The target is a DUF4440 domain-containing protein.

Target sequence: MRMLIAFVILATTSLPLTAQSDPVREVMAVRAGIGPAMRAKDPAALEKIWSPQMKVNSPGNTIMDRTTVLKLLGQGNIKYSAFKDIIESSSVFGGVVILMGHEELTEAVGPDAGKPKIRRYTDVWQRNQERAWMLIARQATYIAAP

Starting minibinder: MSFAEKVEEKFDELEERGEEPKRIAAVISIDGEGPAVIVEAKSGEYYAISPELPEIIKLETSDVDEAFDKYEEIVREILEEEE

Modelled complex:
């Protein structure tokens, strides 16, 4: 009868506690998917990011909901040839993340196509009941550009 | 795996290299290339990460505007070769 003495090395590789997860990193990972989904004209992907109650206080002097933004996208009325989203501020308030910054962009369609533009924003993100981060509100304003 | 989960994996990869993320400076897309998330590590170094890139790109600068320019130059070169 052979006795096997197993030396059990208990690896104490404690993974980083999820309670120390960075809500801003989580939001940014989700937010980074908006551009690809818009380029693909993928409303199902955008609906996983944009809240059903999302409101956009738009630079066109009108408030739009998710349905209206998706309609404009499907009509080819939202398309960029260059898009640089610069995050200048992030704030965390429980289940809410507020991002502020500006976008340096060039539209591919419309009367301003090919012209560099600068658009400042405030975006409000909220974790829903399934704990997914959703964009719930956006305000954007064009400022003077070259 | 979702786009967001792929991005989080790239953040974890950066940490495994010893370059803990400090902040996210930008998300950049040019002519369908990207998006790339521009990350400042606690060391002050800048990196570009993307689910569409096989490897993390070290931008070899501690200046945020230079980091944007270096990433944009890389993209221009890629797009010119794919012409």
């Amino acid at each position: 009868m052979r006795m096997l003495i197993a030396f059990v090395i208990l690896a104490t590789t404690s993974l980083p506690l999820t309670a120390q997860s960075d809500p801003v990193r989580e939001v940014m990972a989700v937010r980074a998917g908006i551009g690809p989904a818009m380029r693909a004209k993928d409303p199902a992907a955008l609906e996983k990011i944009w809240s059903p109650q999302m409101k956009v206080n738009s630079p066109g002097n009108t408030i739009m909901d998710r349905t209206t933004v998706l309609k404009l996208l499907g009509q080819g009325n939202i398309k960029y040839s260059a898009f640089k989203d610069i995050i200048e501020s992030s704030s965390v308030f429980g289940g809410v993340v507020i991002l502020m910054g500006h976008e340096e962009l060039t539209e591919a369609v419309g009367p301003d196509a090919g012209k560099p533009k600068i658009r400042r924003y405030t975006d409000v993100w909220q974790r829903n009941q399934e704990r997914a981060w959703m964009l719930i509100a956006r305000q954007a304003t064009y400022i003077a550009a070259p | 795996m979702s786009f967001a989960e792929k991005v989080e994996e790239k953040f974890d990869e950066l940490e495994e290299r010893g370059e803990e993320p400090k902040r996210i400076a930008a998300v950049i897309s040019i002519d369908g290339e990207g998006p790339a998330v521009i990350v400042e590590a606690k060391s002050g170094e800048y990196y570009a990460i993307s689910p569409e890139l096989p490897e993390i790109i070290k931008l070899e600068t501690s200046d945020v505007d230079e980091a944007f320019d270096k990433y944009e130059e890389i993209v221009r070169e890629i797009l010119e070769e794919e012409e």

Every structure and outcome here reflects a prediction model's reading of the interface, not a laboratory measurement.

The first step takes the starting binder as the reference, the best design so far, and puts arginine in place of Glu8 and aspartate in place of Glu72. Glu8 forms a salt bridge with target Arg25 and touches target Ala29, while Glu72 pairs with target Lys84. Predicted affinity falls. Asp72 keeps its pairing, but Arg8 finds no steady partner and binder Asp12 loses its bridge to Arg25, probably because the added positive charge repels that arginine.

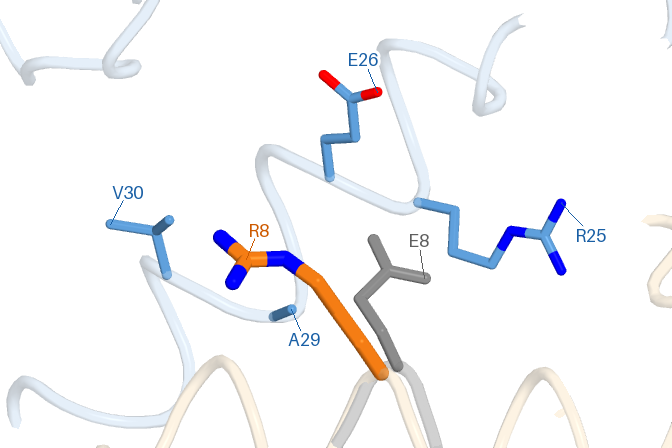
Arginine (orange) in place of binder Glu8 (gray), with target Arg25, Glu26, Ala29 and Val30 in blue. These views use one predicted model apiece and draw its polar contacts as dashes; only those that persist from model to model count as bonds in the text.

Back on the reference, the next step puts valine in place of Phe3 and serine in place of Val27. Phe3 covers target Ala32, Gly33 and Pro36; Val27 touches Ala32 and shares a backbone hydrogen bond with target Asp85. The design ranks worse. Val3 misses Pro36, Ser27 keeps only the backbone bond, and the binder loop loses its bonds to target Ser81 and Arg39. Serine may be too polar for this spot.

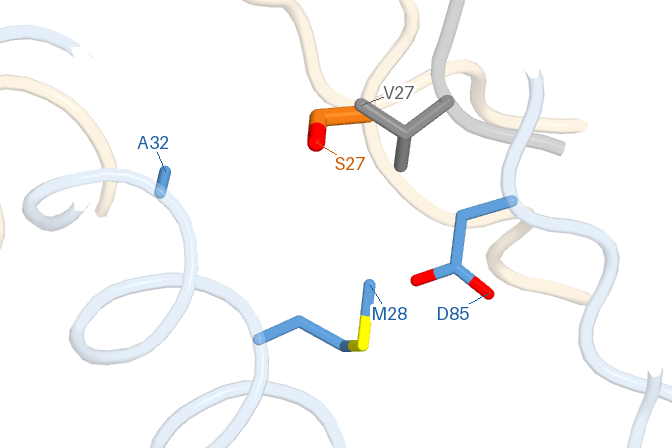
Serine in place of binder Val27, with target Met28, Ala32 and Asp85.

Valine in place of Phe11, which lies against target Arg25, comes with asparagine in place of Gly34, whose backbone bonds to target Arg39. The pair is predicted to diminish binding. Val11 still meets Arg25, but Asn34 makes no lasting contact and Arg39 turns to binder Gly32 and Glu33. The loop may need a backbone shape that glycine adopts most easily.

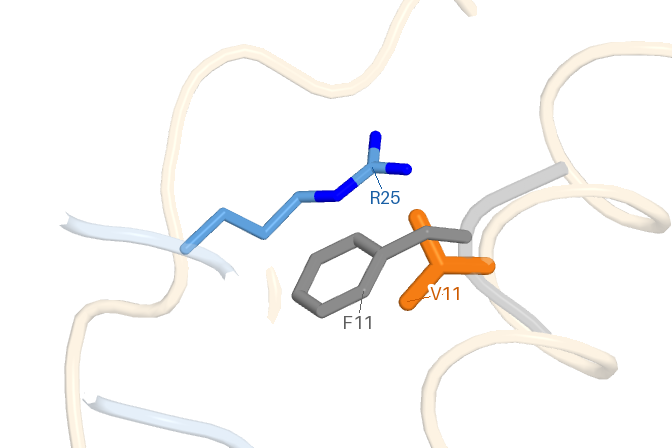
Valine in place of binder Phe11, beside target Arg25.

Glutamine in place of Glu15 and aspartate in place of Glu72 alter residues that form salt bridges with target Arg25 and Lys84, respectively. By the model, this design is less likely to bind. The binder shifts, and Gln15 only grazes Arg25, while Asp72 holds its bridge. The missing negative charge is a plausible cause.

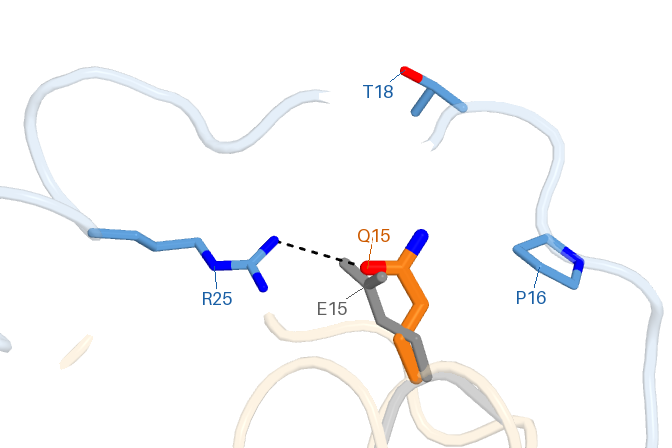
Glutamine in place of binder Glu15, with the old binder overlaid on the new pose near target Pro16, Thr18 and Arg25.

The next changes are leucine in place of Ile24, which rests on target Arg25 and Met28, and methionine in place of Ile30, which brushes target Ser81 and Ala82. Predicted affinity falls sharply. In a shifted pose, Leu24 meets target Met28, Ala32 and Ile87, while the binder's first strand loses contacts with target Ile86 and Lys84 and its backbone bond to target Phe83. The new side-chain shapes may disturb how the two proteins' strands pair.

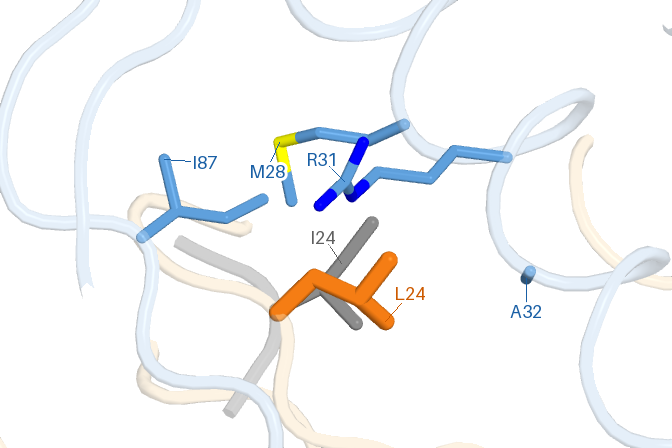
Leucine in place of binder Ile24, with the old binder overlaid on the new pose near target Met28, Ala32 and Ile87.

One step combines isoleucine in place of Ala25, leucine in place of Gly32 and glutamine in place of Glu52. Ala25 bonds backbone to backbone with target Ile87, and the other two only skim target Arg39. The combination is predicted to be very damaging. Ile25 retains its bond, but Gln52 has no steady contact and the loop's bonds to target Ser81 and Arg39 disappear. Losing glycine could strain that loop, though the changes cannot be separated.

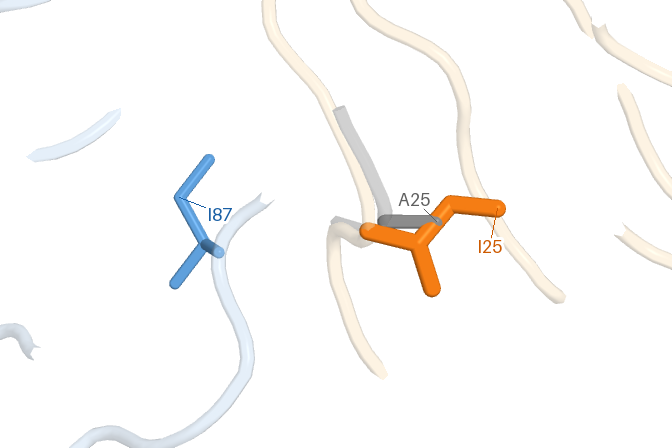
Isoleucine in place of binder Ala25, opposite target Ile87.

Within that loop, asparagine goes in place of Asp31, a backbone partner of target Ser81, and serine in place of Pro35, which sits against target Ala32 and Pro36. The result ranks far worse. Asn31 preserves the backbone bond, whereas Ser35 hardly reaches the target, and target Arg39 trades binder Gly34 for Gly32. Proline's ring probably supplies both nonpolar contact and stiffness.

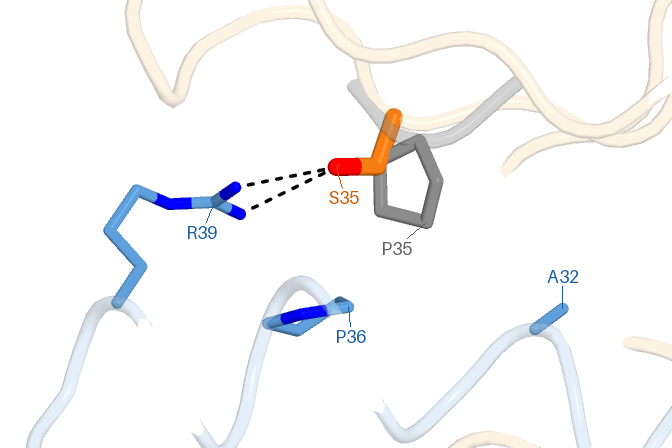
Serine in place of binder Pro35, with target Ala32, Pro36 and Arg39.

Asparagine in place of Asp31 is next paired with leucine in place of Gly34. The old residues bond through their backbones to target Ser81 and Arg39, respectively. This is predicted to diminish binding greatly. Asn31 keeps its bond and leans against Ser81, and binder Glu33 gains a salt bridge to Arg39, but Leu34 has no stable contact. The glycine replacement seems the likelier cause.

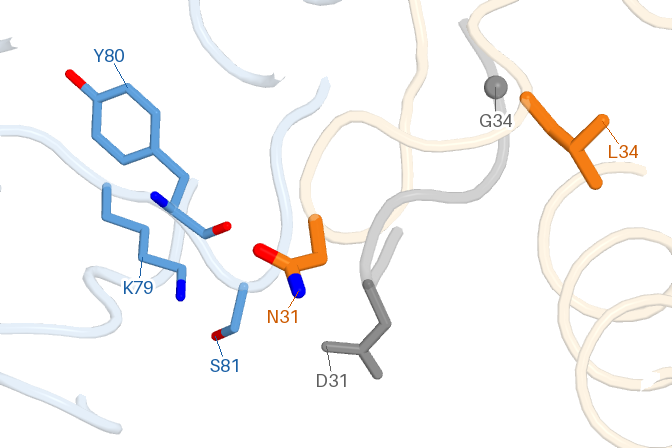
Asparagine in place of binder Asp31 and leucine in place of Gly34, with target Lys79, Tyr80 and Ser81.

Another step puts aspartate in place of Glu8, glycine in place of Arg23 and valine in place of Ile28. On the target, Glu8 engages Arg25 and Ala29, Arg23 grazes Ile87, and Ile28 lies against Lys84. Predicted affinity falls steeply. Asp8 keeps the salt bridge but loses Ala29, Gly23 has no steady partner, and Val28 still meets Lys84. These small differences hardly explain the drop, though glycine may loosen the binder's strand.

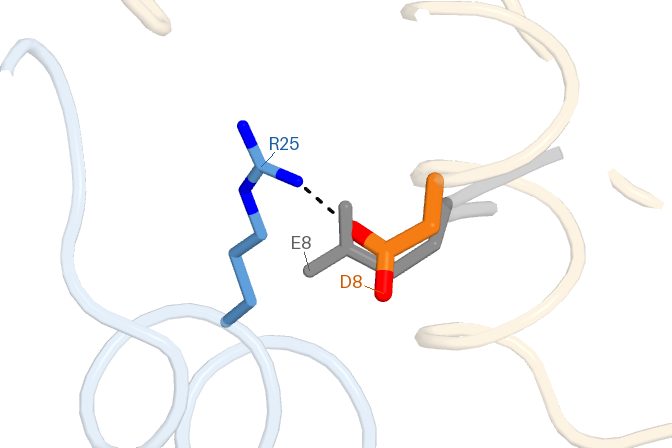
Aspartate in place of binder Glu8 near target Arg25, with the old binder overlaid on the new pose.

Next come threonine in place of Phe11 and tyrosine in place of both Gly34 and Glu72. The old residues contact target Arg25, Arg39 and Lys84, in that order. The model finds this design much less likely to bind. Thr11 still touches Arg25, but neither tyrosine settles on the target, and binder Glu8 loses its contacts. A new bridge from binder Glu33 to Arg39 apparently cannot offset such widespread losses.

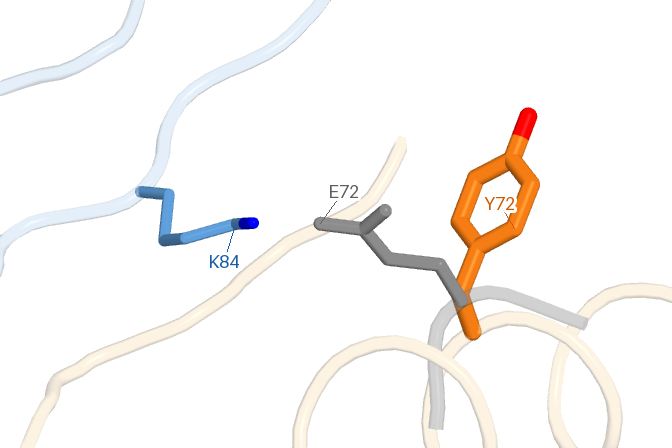
Tyrosine in place of binder Glu72, beside target Lys84.

Valine in place of Ala4, which fits against target Ala29 and Val30, accompanies serine in place of Pro35, the neighbor of target Ala32 and Pro36. The design ranks far worse. The model cannot place the binder reliably, so there are no new contacts to read. Valine may crowd a tight helix contact while serine relaxes the loop.

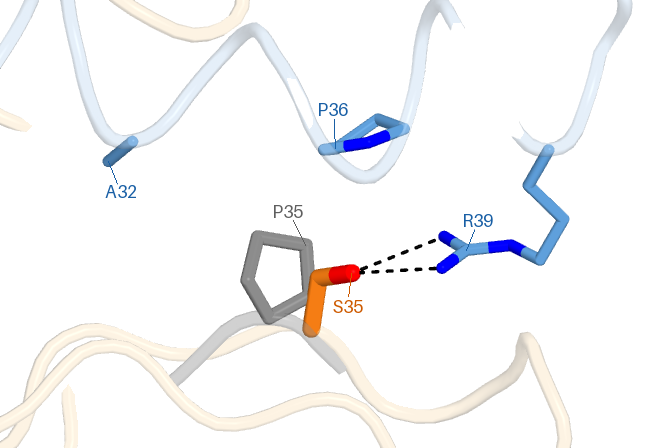
Serine in place of binder Pro35, shown with target Ala32, Pro36 and Arg39.

The following step puts phenylalanine in place of Val27 and glutamate in place of Gly34. Val27 touches target Ala32 and bonds to target Asp85, while Gly34 bonds to target Arg39. Predicted affinity falls. Phe27 additionally reaches target Met28, Arg31 and Ile87, and Glu34 meets target Pro36 and forms a salt bridge with Arg39. However, binder Phe3, Ala4 and Val7 each lose a contact, suggesting that the bulky ring wedges the binder and target helices apart.

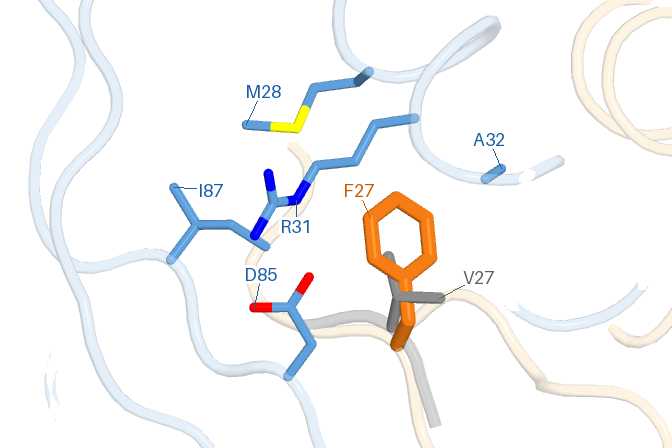
Phenylalanine in place of binder Val27, among target Met28, Arg31, Ala32, Asp85 and Ile87.

Still on the starting design, valine goes in place of Phe3, which spans target Ala32, Gly33 and Pro36, and leucine in place of Phe11, which lies along target Arg25. The pair is predicted to boost binding and becomes the reference. Val3 keeps Ala32 and Gly33, Leu11 keeps Arg25, and binder Glu8 now also rests against that arginine. Smaller nonpolar side chains may let the helix seat better, although neither change is tested alone.

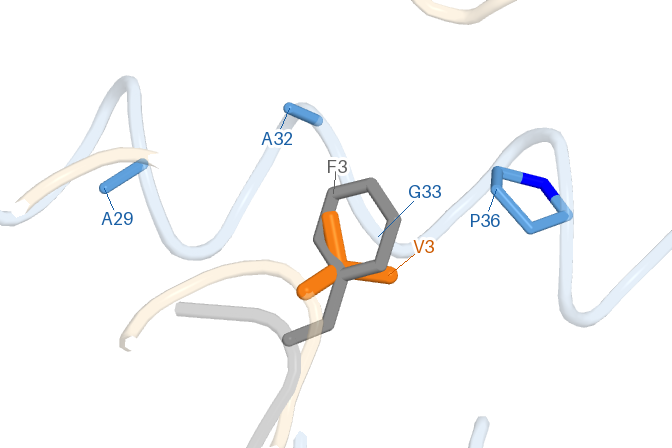
Valine in place of binder Phe3, with target Ala29, Ala32, Gly33 and Pro36.

On this reference, valine in place of Ala4 is joined by glycine in place of Glu15. Ala4 sits against target Ala29 and Val30, and Glu15 here only brushes target Arg25. The step is predicted to be severely damaging, and no dependable binding pose emerges. Both designs with Val4 end this way, which hints at too little room there, though glycine could also weaken the helix.

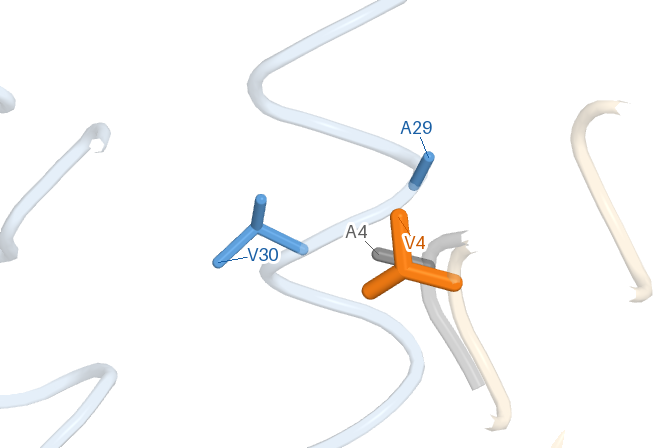
Valine in place of binder Ala4 near target Ala29 and Val30, with the variant overlaid on the earlier design's pose.

The next step brings asparagine in place of Asp31, leucine in place of Val37 and threonine in place of Ser62. Asp31 bonds to the backbone of target Ser81, Val37 scarcely reaches target Ala32, and Ser62 has no steady target contact. Predicted affinity rises, and all three changes enter the reference. Leu37 takes over the Ala32 contact from binder Val27, while Asn31 and Thr62 behave like their predecessors. Leucine's longer reach is a possible reason, but it is not isolated.

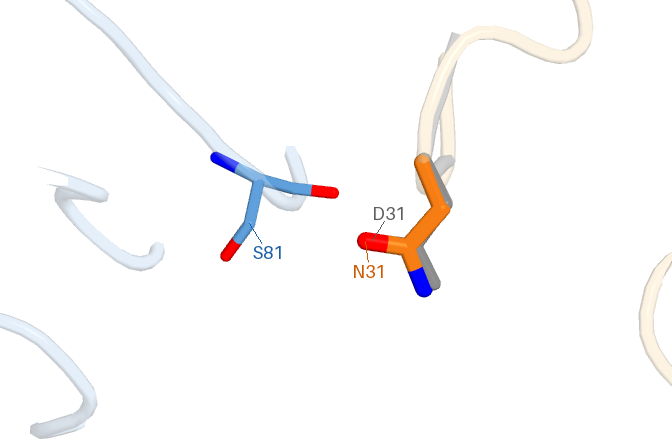
Asparagine in place of binder Asp31, beside target Ser81.

Serine in place of Glu8 and tyrosine in place of Leu11 change two residues lying against target Arg25; Glu8 also pairs with its charge and touches target Ala29. The changes are predicted to be tolerated, ranking about level, and the reference stays. Ser8 and binder Asp12 make no salt bridge to Arg25, but Tyr11 lies along it and hydrogen-bonds to its backbone. That bond and new nonpolar contacts from binder Pro21, Ile24 and Leu37 may compensate.

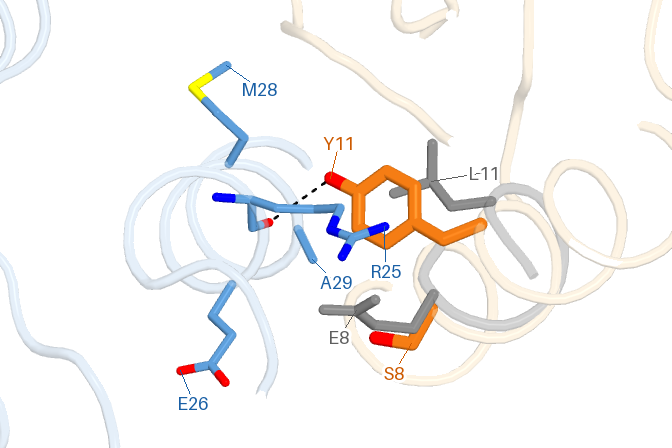
Serine in place of binder Glu8 and tyrosine in place of Leu11, with target Arg25, Glu26, Met28 and Ala29.

Alanine in place of Leu11, which flanks target Arg25, is combined with threonine in place of Asn31, the backbone partner of target Ser81. The design ranks far worse than the reference. Ala11 still touches Arg25 and Thr31 adds contact with Ser81, but binder Glu8 no longer nestles against Arg25, nor binder Phe68 against target Lys84. Alanine may give the arginine too little support, although the contacts only partly explain the loss.

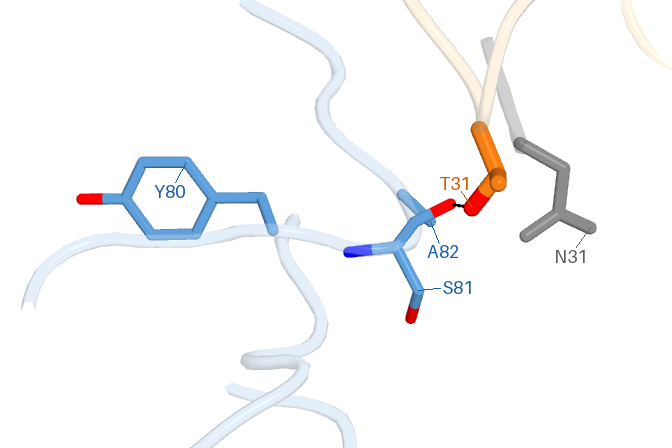
Threonine in place of binder Asn31, with target Tyr80, Ser81 and Ala82.

The best design overall carries Val3, Leu11, Asn31, Leu37 and Thr62. It ranks far better than the start, and its interface is predicted with confidence.

Final sequence: MSVAEKVEEKLDELEERGEEPKRIAAVISINGEGPALIVEAKSGEYYAISPELPEIIKLETTDVDEAFDKYEEIVREILEEEE

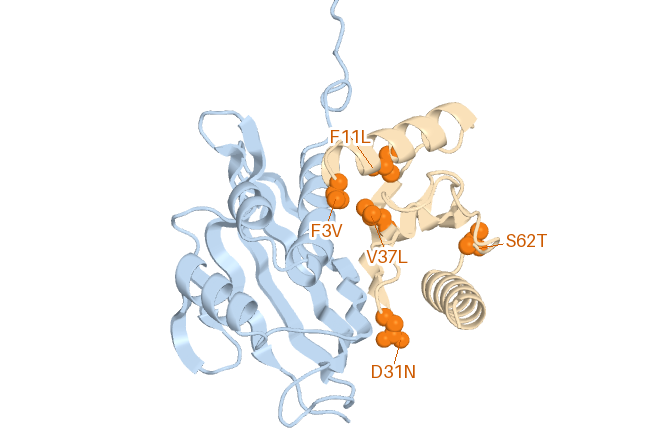
The final complex, with the target pale blue, the binder pale orange and side chains that differ from the start as orange spheres.

The predictions favor a binder that engages a target helix and a target strand together. Against target Ala29 to Gly33, the binder's first helix does best with compact nonpolar residues: Val3, Ala4 and Val7. Around target Arg25, the preferred arrangement is acidic Glu8, Asp12 and Glu15 with leucine at position 11, though Tyr11 together with Ser8 is tolerated.

Binder residues 25, 27, 29 and 31 bond through their backbones to target Ile87, Asp85, Phe83 and Ser81. Nonpolar Ala26, Ile28 and Phe68 cover target Ile86 and Lys84, with Glu72 supplying the lysine's countercharge. Binder Ile24 and Leu37 meet target Met28 and Ala32, Pro35 rests on target Pro36, and Gly34 and Glu52 hold target Arg39.

Because every step combines changes, advice on single positions remains an inference. The predictions argue against more bulk at binder position 4, positive charge at 8, small residues at 11, serine or phenylalanine at 27, and replacing Gly34 or Pro35. They favor keeping helix, strand and loop seated together over adding contacts at any one spot.